# Side-chain swaps in an antibody against a Niabella outer membrane beta-barrel

The target, an outer membrane beta-barrel protein from Niabella: MTKKYLLLTIAIACCYPSHAQIFEPDYSKLRVAVSGGYAYRLGKKPSGDPYFRDISQGPVFNAGLIYFFNSKHGLGADYSLFSTAGSLASPSVLSNIKIAYFGASYHFRQPVFNEKAEWLSGIGVGYIGYRDQGWIDRVEGTIKGGSVGTFLATGIDFKIVKGLSAGIDINLYGGSLSSITRNGSTTELEGDNRESLTRVESVAGLRYNF

The starting antibody Fv: VH: EVQLVESGGGLVQPGGSLRLSCAASGFTYLLKIIHWVRQAPGKGLEWVGWIILIVGKTDYADSVKGRFTISADTSKNTAYLQMNSLRAEDTAVYYCARTEAGLDYWGQGTLVTVSS VL: DIQMTQSPSSLSASVGDRVTITCRASQDIRNYLAWYQQKPGKAPKLLIYSASSLYSGVPSRFSGSGSGTDFTLTISSLQPEDFATYYCQQYYKLPLTFGQGTKVEIK

Structure prediction before any mutation:
């Protein structure tokens, strides 16, 4: 039911041509973005613990594509990769953690600051995956898992030259693992034992509008 | 909130067996390592052993090797200490604790008394 | 196994005193040393990790120093709540080993 209303809303917006749409100034139809920055995971963790502090934050790299149906509304595909690492001494544990999101999204944009910038917001759904590749007591192994992922974004693009912008985004990703797999063995995680994949990030980068 | 809770302590005769549990809750990150540490009445702290929950790998102090077994249920973030062939010198408060930078979270402890 | 030797085994002090406790490892443990405080009937609490790093929520009057084999816990101005037993512990190699403890008593 909700998907039908979303498609109908988009179809109605696309099917209401006006003279403004025909005679509107050119608007960009495609936005390609790459960004980098830093993220913090929002799961509960022991206060002051260096290992959990280390694995709860790290750099992110984002890429995104948006197709705009009109000057304000678009659909996109989004990718985000969070990377971090942590270690323990006794027993020796090395963790190299990657949390990747890939999904589809709806975006809205609005000119601001006398059209020198654009405000953008987005909401999306997709897949969020977890991978911890490292050592546990000198035995190499990989822990994997995944879930449905959610995405919220807001940000501002500042125009540099025709087509090229620089921007800053604040993004929120959500997800929760209900199972993990290590070296072929799967373990179910129940109730409060689920691994949270929720994170907030701040990123900056370049956008190109066609 | 983060908690570790031990249970299963009690009175047992020499040569007997007892199983302790350590349940972790309030973590939203995978709990990887649980240690067992004991303290005899009026004495200092003694490391008993540990388990890496995801892998199931264990190690033990020499004083308990062959008599104690640590196991885990990773799905419940719970570790177990199976104590067999108990001796009077095993009388202690048994704590579970976890370590990433030292033993930073401890349970309340459970008393095991081995006496005839 | 790595033996940990604490000194002194007990001490008496007054509120406001500077207290120093030493810990010696039988071999080099780099900075993999922790200090704990334990009050009667309670589980130990972590004070210091990595020889000198203050654990979150621990008052700044506690400090740790040393590396290798010789380590020191210092309480700069003893408070009423600091009367307890203190343990050092190495986590460089298994088995984890503790010092014998130092009881800090009211003079």
């Amino acid at each position: 039911m909700t998907k039908k209303y979303l498609l109908l809303t988009i179809a109605i917006a696309c099917c209401y041509p006006s003279h403004a749409q025909i005679f509107e100034p050119d608007y960009s139809k495609l936005r390609v973005a790459v960004s980098g920055g830093y993220a913090y995971r929002l799961g509960k963790k022991p206060s002051g613990d260096p290992y959990f502090r280390d694995i709860s934050q790290g750099p992110v790299f984002n890429a995104g594509l948006i197709y705009f149906f009109n000057s304000k509304h678009g659909l996109g595909a989004d990718y985000s990769l969070f990377s971090t690492a942590g270690s323990l001494a006794s027993p020796s544990v090395l963790s190299n953690i990657k949390i990747a999101y890939f999904g589809a999204s709806y975006h809205f944009r609005q000119p601001v600051f006398n059209e020198k910038a654009e405000w953008l917001s987005g909401i999306g759904v997709g897949y969020i995956g977890y991978r911890d590749q490292g050592w546990i007591d000198r035995v190499e192994g990989t822990i994997k898992g995944g879930s449905v992922g959610t995405f919220l974004a807001t940000g501002i693009d500042f125009k540099i030259v025709k087509g090229l912008s620089a921007g800053i985004d604040i993004n929120l990703y959500g997800g929760s693992l209900s199972s993990i797999t290590r070296n072929g063995s799967t373990t179910e995680l129940e109730g409060d034992n689920r691994e949270s994949l929720t994170r907030v990030e701040s990123v900056a980068g370049l956008r190109y509008n066609f | 909130e983060v908690q570790l809770v031990e249970s299963g302590g009690g009175l047992v005769q020499p040569g007997g067996s007892l199983r302790l549990s350590c349940a972790a809750s309030g973590f939203t990150y995978l709990l990887k390592i649980i240690h067992w540490v004991r303290q005899a009445p009026g004495k200092g702290l003694e490391w008993v052993g540990w388990i890496i929950l995801i892998v199931g790998k264990t190690d033990y102090a020499d004083s308990v090797k062959g008599r104690f077994t640590i196991s885990a249920d990773t799905s419940k973030n719970t570790a177990y200490l199976q104590m067999n062939s108990l001796r009077a010198e095993d009388t202690a408060v048994y704590y579970c604790a976890r370590t990433e930078a030292g033993l930073d979270y401890w349970g309340q402890g459970t008393l095991v008394t081995v006496s005839s | 196994d790595i033996q940990m030797t604490q000194s002194p085994s007990s001490l008496s002090a007054s509120v406001g005193d500077r207290v120093t406790i030493t810990c010696r490892a039988s071999q080099d443990i780099r900075n993999y040393l922790a200090w704990y405080q334990q009050k009667p009937g309670k589980a130990p609490k972590l004070l210091i990790y990595s020889a000198s790093s203050l654990y979150s929520g621990v008052p700044s009057r506690f400090s740790g120093s040393g590396s290798g084999t010789d380590f020191t816990l210092t309480i700069s101005s003893l408070q009423p709540e600091d009367f307890a037993t203190y343990y050092c512990q190495q986590y460089y190699k298994l088995p984890l080993t503790f010092g014998q403890g130092t009881k800090v008593e009211i003079k």

The site took in target G43 to S56, a stretch of loop and helix mixing charged and aromatic residues, along with the loop around P91 and a largely hydrophobic surface including I136, I143 and I180. Residues are numbered sequentially along each chain, not by an antibody convention. All structures and binding outcomes here were computed, not measured.

## Light-chain L94→D

The L94→D variant's predicted affinity rose far above the starting design's. In CDR-L3, leucine had only grazed target S90, whereas aspartate hydrogen-bonded to it. A carboxylate suits a serine hydroxyl, which plausibly explains part of the gain. The pose also shifted, and heavy-chain T28 gained a hydrogen bond to the target K45 backbone. This became the best design so far.

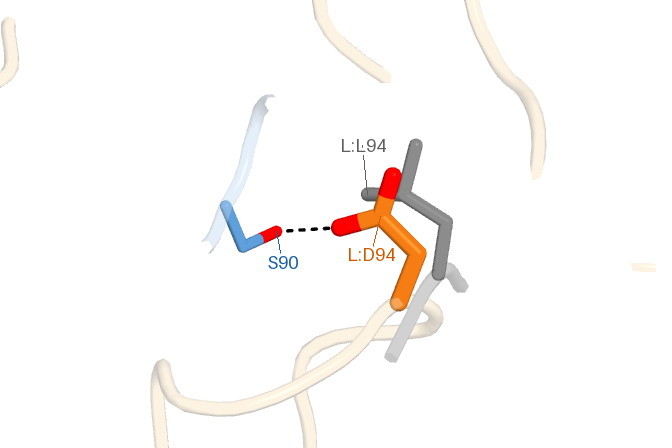
Light-chain L94→D beside target S90, with the old side chain gray, the new one orange and target residues blue. In every panel, a dashed line is a polar contact in that particular model; a bond that most other predictions lack is treated as absent in the text.

## Heavy-chain Y29→F/E100→Q

In a word, the prediction for Y29→F/E100→Q was worse, and by a wide margin. In CDR-H1, Y29 had rested against target K44, S47, F52 and I55 and hydrogen-bonded to the K45 backbone. In CDR-H3, E100 had contacted target F52 and bonded through its backbone to S47. The variant could not be placed reliably on the target. Losing the tyrosine hydroxyl or the glutamate charge may have mattered, but their effects could not be separated.

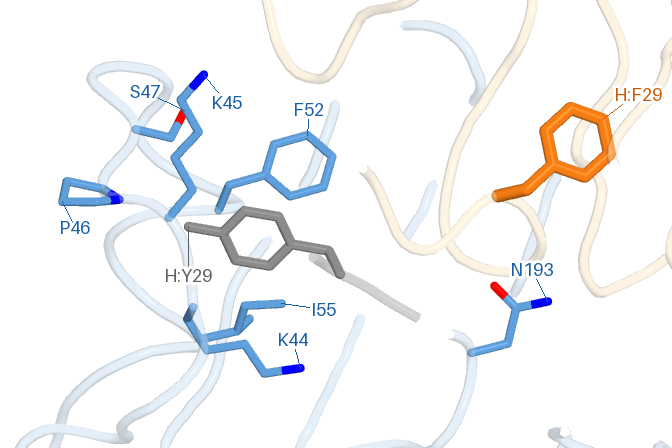
Heavy-chain Y29→F, laid onto the earlier pose, with target K44, K45, S47, F52 and I55.

## Heavy-chain V55→A

In the computational screen, V55→A was predicted to leave binding about unchanged. In CDR-H2, valine had reached target I136 and R182, while alanine kept only I136. Heavy-chain K57 picked up target V139. Either that compensated or the R182 contact contributed little, and valine stayed.

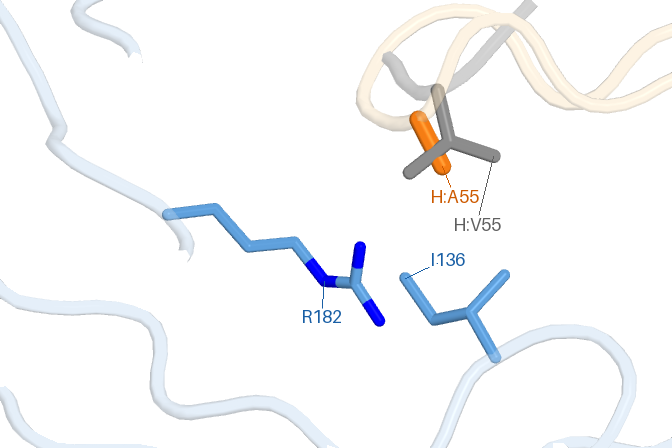
Heavy-chain V55→A with target I136 and R182.

## Heavy-chain I33→L

The I33→L variant's predicted affinity sank below that of the best design so far. This CDR-H1 residue traded target P91 for L88, the pose moved, and heavy-chain T28 lost its contacts with target K45. Leucine is just as hydrophobic but branches farther from the backbone, so shape probably made the difference.

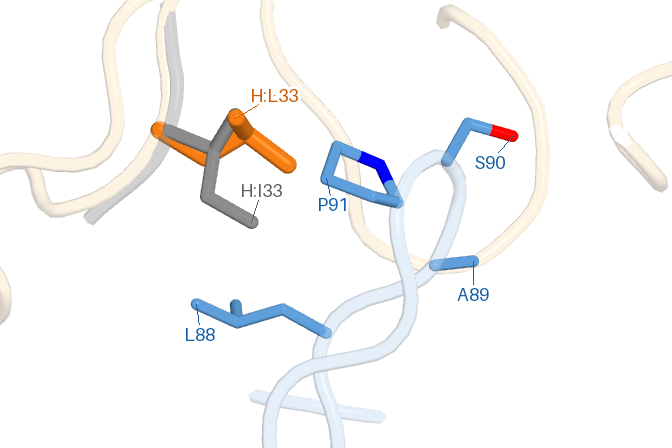
Heavy-chain I33→L with target L88 through P91, the old binder laid onto the new pose.

## Heavy-chain T28→L/G102→I

The computed verdict on T28→L/G102→I was much worse. T28 had packed and hydrogen-bonded along target K44 and K45, whereas leucine, with no hydroxyl, lay against G43. In CDR-H3, isoleucine only brushed target D49, as glycine had. Heavy-chain Y29, E100 and Y105 also lost hydrogen bonds to this target loop. Either swap could have unsettled it.

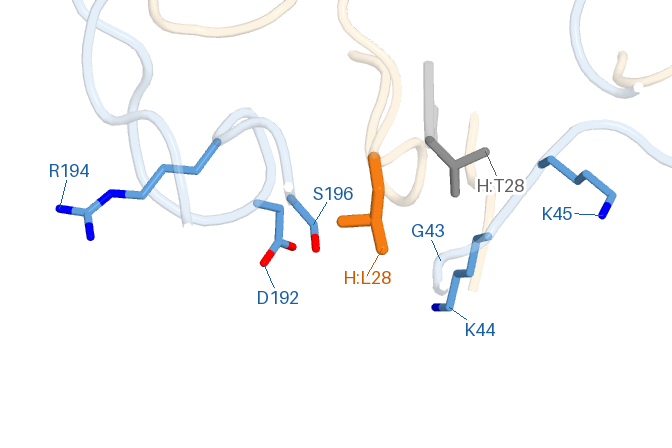
Heavy-chain T28→L with target residues including G43, K44 and K45.

## Heavy-chain G102→K

G102→K was predicted to weaken binding greatly. Lysine beside an aspartate looks attractive, but it lay against target D49 without forming a salt bridge, and heavy-chain T28 lost its hold on target K45. CDR-H3 may have needed glycine's small size or backbone freedom, which would also fit the earlier isoleucine result.

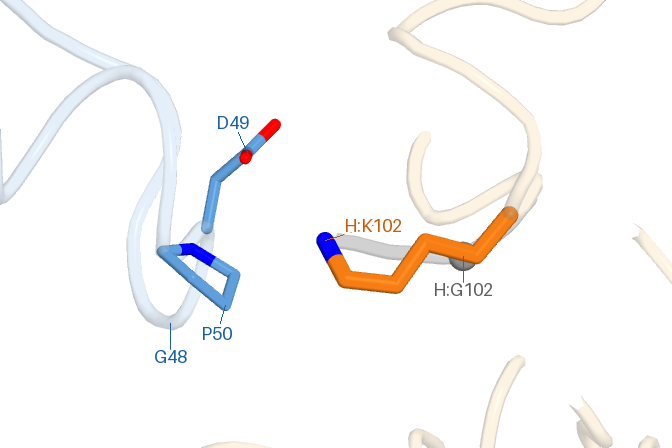
Heavy-chain G102→K with target G48, D49 and P50.

## Heavy-chain T99→V/A101→F

The T99→V/A101→F variant's modelled affinity fell far below that of the best design so far. Position 99 remained at the fringe of target F52. Phenylalanine pressed onto target S47, G48 and D49, which alanine had only skimmed, and its backbone bonded to D49. However, hydrogen bonds from heavy-chain E100 to target S47 and heavy-chain Y105 to target K45 disappeared. A large ring may have suited this polar loop poorly, although neither swap was tested alone.

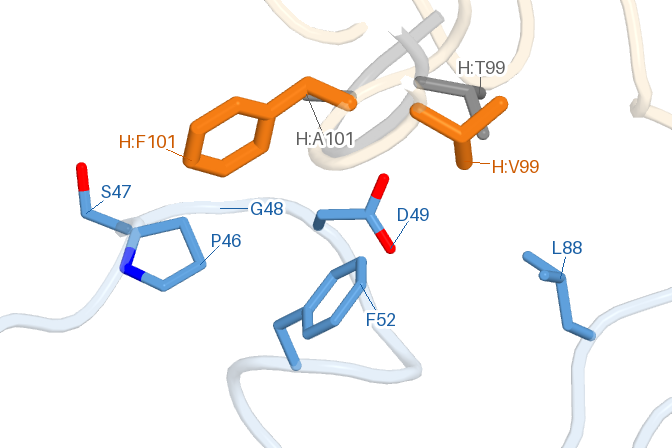
Heavy-chain T99→V/A101→F with target residues including S47, G48, D49 and F52.

## Heavy-chain K57→R/E100→M

Summed up in a word, K57→R/E100→M was predicted to be worse. In CDR-H2, arginine preserved lysine's salt bridge with target D137 and added contact with V139. Methionine spread across target D49, Y51, F52 and L88 but lacked E100's backbone bond to S47. Heavy-chain T28 again let go of target K45. The extra packing apparently did not make up for the lost polar contacts.

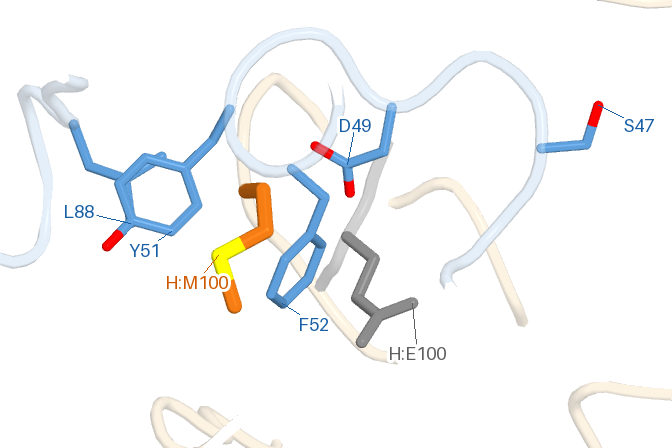
Heavy-chain E100→M with target S47, D49, Y51, F52 and L88.

## Heavy-chain K57→S/light-chain K93→G

The screen predicted that K57→S/K93→G would strengthen binding. Serine replaced the salt bridge to target D137 with a hydrogen bond, so the charge pair appeared dispensable. In CDR-L3, glycine was only marginally in touch with target S90, like the lysine before it. Removing long, flexible, positive side chains may have helped, but neither swap could take the credit alone. Both joined light-chain D94 in the best design so far.

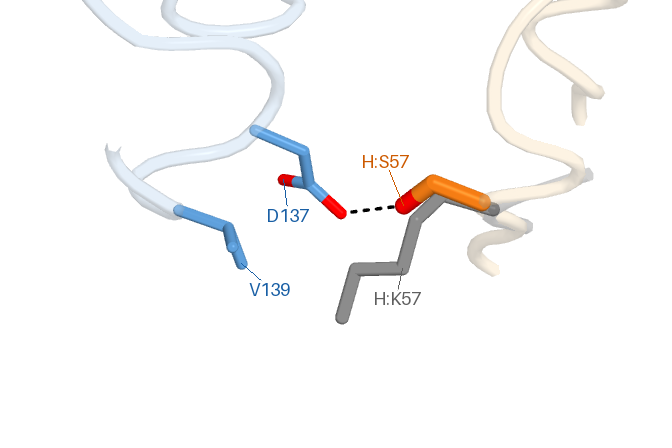
Heavy-chain K57→S with target D137 and V139.

## Heavy-chain E100→H

The E100→H variant's expected affinity dropped below that of the best design so far. Glutamate now sat loosely near target K45, D49 and F52. Histidine packed against D49, F52 and L88, while heavy-chain Y29 lost its bond to the target K45 backbone. Glutamine, methionine and histidine all removed a negative charge, so attraction to target K45 may have mattered, though only histidine was tested alone.

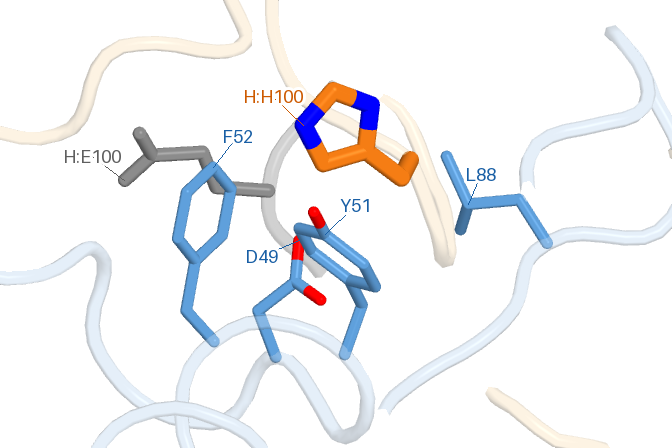
Heavy-chain E100→H with target D49, Y51, F52 and L88, the old binder laid onto the new pose.

## Heavy-chain T28→Q

For T28→Q, the one-word prediction was worse. Glutamine hydrogen-bonded with target K44 and S196 but gave up threonine's contacts with K45. Heavy-chain Y29 lost its own bond to target K45, and heavy-chain L31 left target F52. Together with the leucine design, this suggested that a short, hydroxyl-bearing side chain seated CDR-H1 better than a longer one.

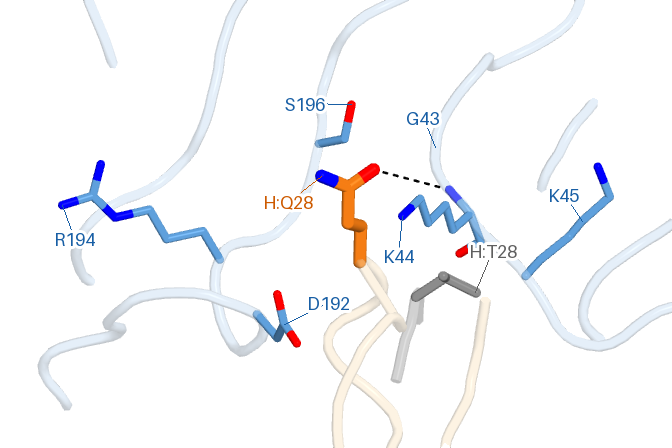
Heavy-chain T28→Q with target residues including K44, K45 and S196.

## Heavy-chain I54→Y

I54→Y was predicted to leave binding essentially as it was. In CDR-H2, isoleucine had contacted target I136, whereas tyrosine reached I180 and T187. Light-chain S50 also gained a hydrogen bond to target D49. The broad hydrophobic surface seemed to accommodate either side chain, and isoleucine was retained.

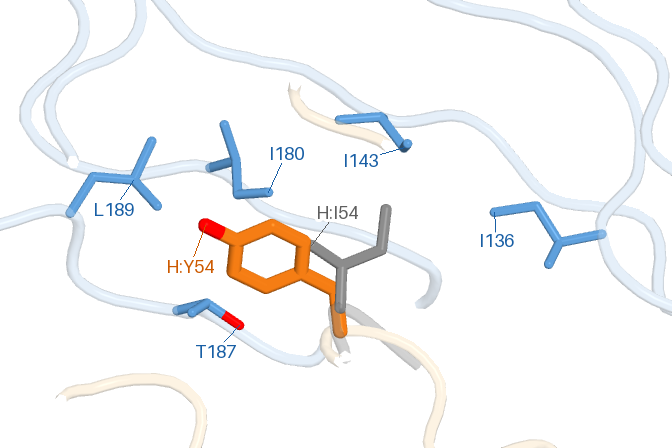
Heavy-chain I54→Y with target I136, I143, I180, T187 and L189.

## Heavy-chain R98→Q

The R98→Q variant's predicted affinity sank far below that of the best design so far. Arginine had been close to the like charge of target K45, and glutamine made no lasting target contact, so the direct contacts did not explain the loss. Heavy-chain Y29 lost its bond to target K45, and heavy-chain L31 slipped off target F52. From the base of CDR-H3, arginine may have been supporting the antibody's own loops.

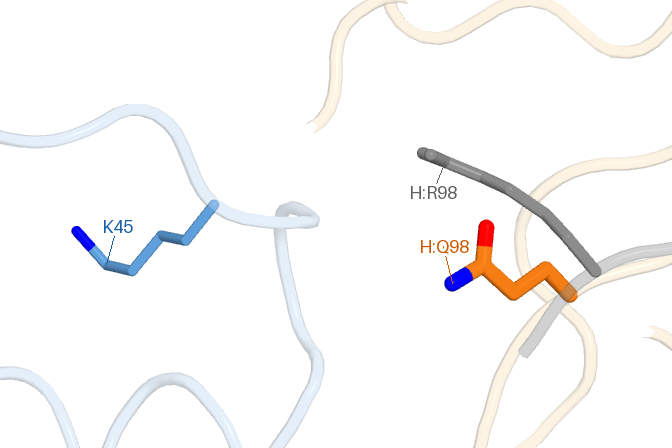
Heavy-chain R98→Q with target K45.

## Light-chain Y55→F/Y92→M

In a word, Y55→F/Y92→M was predicted to be better. In CDR-L2, Y55 had just reached target K45, and phenylalanine had no stable target contact. In CDR-L3, methionine skimmed target A89 and S90 much as tyrosine had. Light-chain S50 gained a hydrogen bond to target D49, but that bond had also appeared with heavy-chain I54→Y without a benefit, so the cause remained unclear. Both swaps were carried into the best design so far.

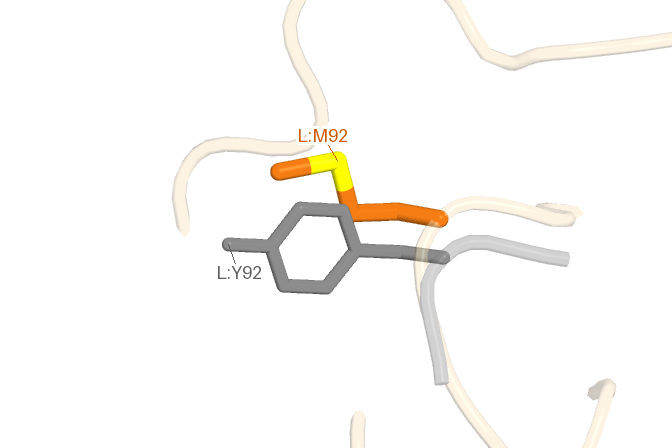
Light-chain Y92→M, with no target residue near enough to be drawn.

## Light-chain R30→D/M92→Y

In the screen, R30→D/M92→Y was predicted to weaken binding sharply. Neither residue at position 30, in CDR-L1, held a contact with the target, and the restored tyrosine only grazed target A89 and S90. Yet target D49 lost its hydrogen bonds to heavy-chain E100, heavy-chain G102 and light-chain S50. The charge reversal may have disfavored that acidic residue from a distance, but the reversion could also have contributed.

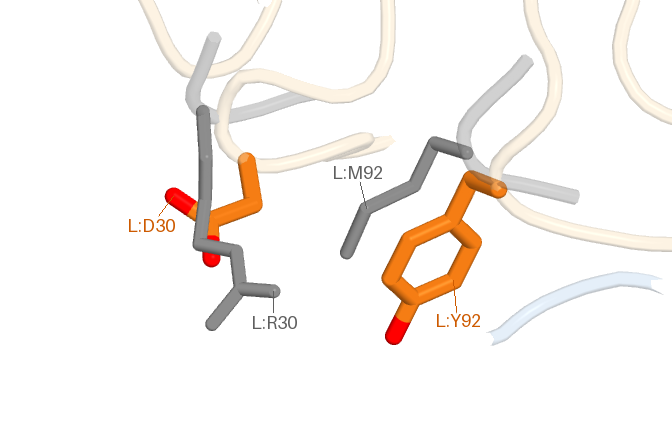
Light-chain R30→D/M92→Y, with no target residue close enough to show.

## The overall best design

The best design combined heavy-chain K57→S with light-chain Y55→F/Y92→M/K93→G/L94→D. It was predicted to bind far better than the start, with a confidently modelled interface.

Its sequence: VH: EVQLVESGGGLVQPGGSLRLSCAASGFTYLLKIIHWVRQAPGKGLEWVGWIILIVGSTDYADSVKGRFTISADTSKNTAYLQMNSLRAEDTAVYYCARTEAGLDYWGQGTLVTVSS VL: DIQMTQSPSSLSASVGDRVTITCRASQDIRNYLAWYQQKPGKAPKLLIYSASSLFSGVPSRFSGSGSGTDFTLTISSLQPEDFATYYCQQYMGDPLTFGQGTKVEIK

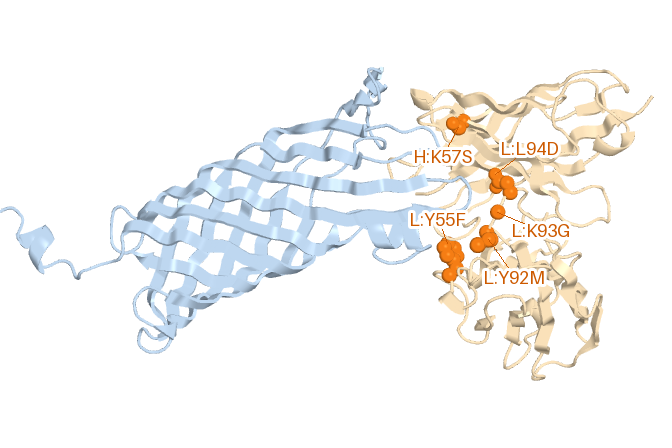
The whole final complex, with the target pale blue, the binder pale orange and side chains that differ from the start as orange spheres.

## What the predictions favored against this target

Along target K44 and K45, the predictions favored a short polar threonine at heavy-chain 28 beside a tyrosine at 29, which bonded to the target backbone and packed against target F52 and I55. Target D49 was met by hydrogen bonds from the backbones of heavy-chain E100 and G102 and from light-chain S50 and Y91. Small polar partners suited two other sites: light-chain D94 for target S90, and heavy-chain S57 for target D137.

Hydrophobic side chains carried much of the rest. Heavy-chain I33, W50 and I52 covered target P91, heavy-chain L31 met target Y51 and F52, and heavy-chain L30 met target Y130, I180 and L189. Among these, only position 33 was varied, and isoleucine was preferred to leucine. Heavy-chain 54 and 55 tolerated the changes in size that were tried.

The predictions argued against lengthening heavy-chain 28, adding bulk at 101 or 102, and replacing E100 or R98, although the evidence at 101 came from a paired swap. They also cautioned against pairing light-chain D30 with Y92. Across these designs, keeping the hydrogen bonds along target K44 to D49 appeared more valuable than adding packing.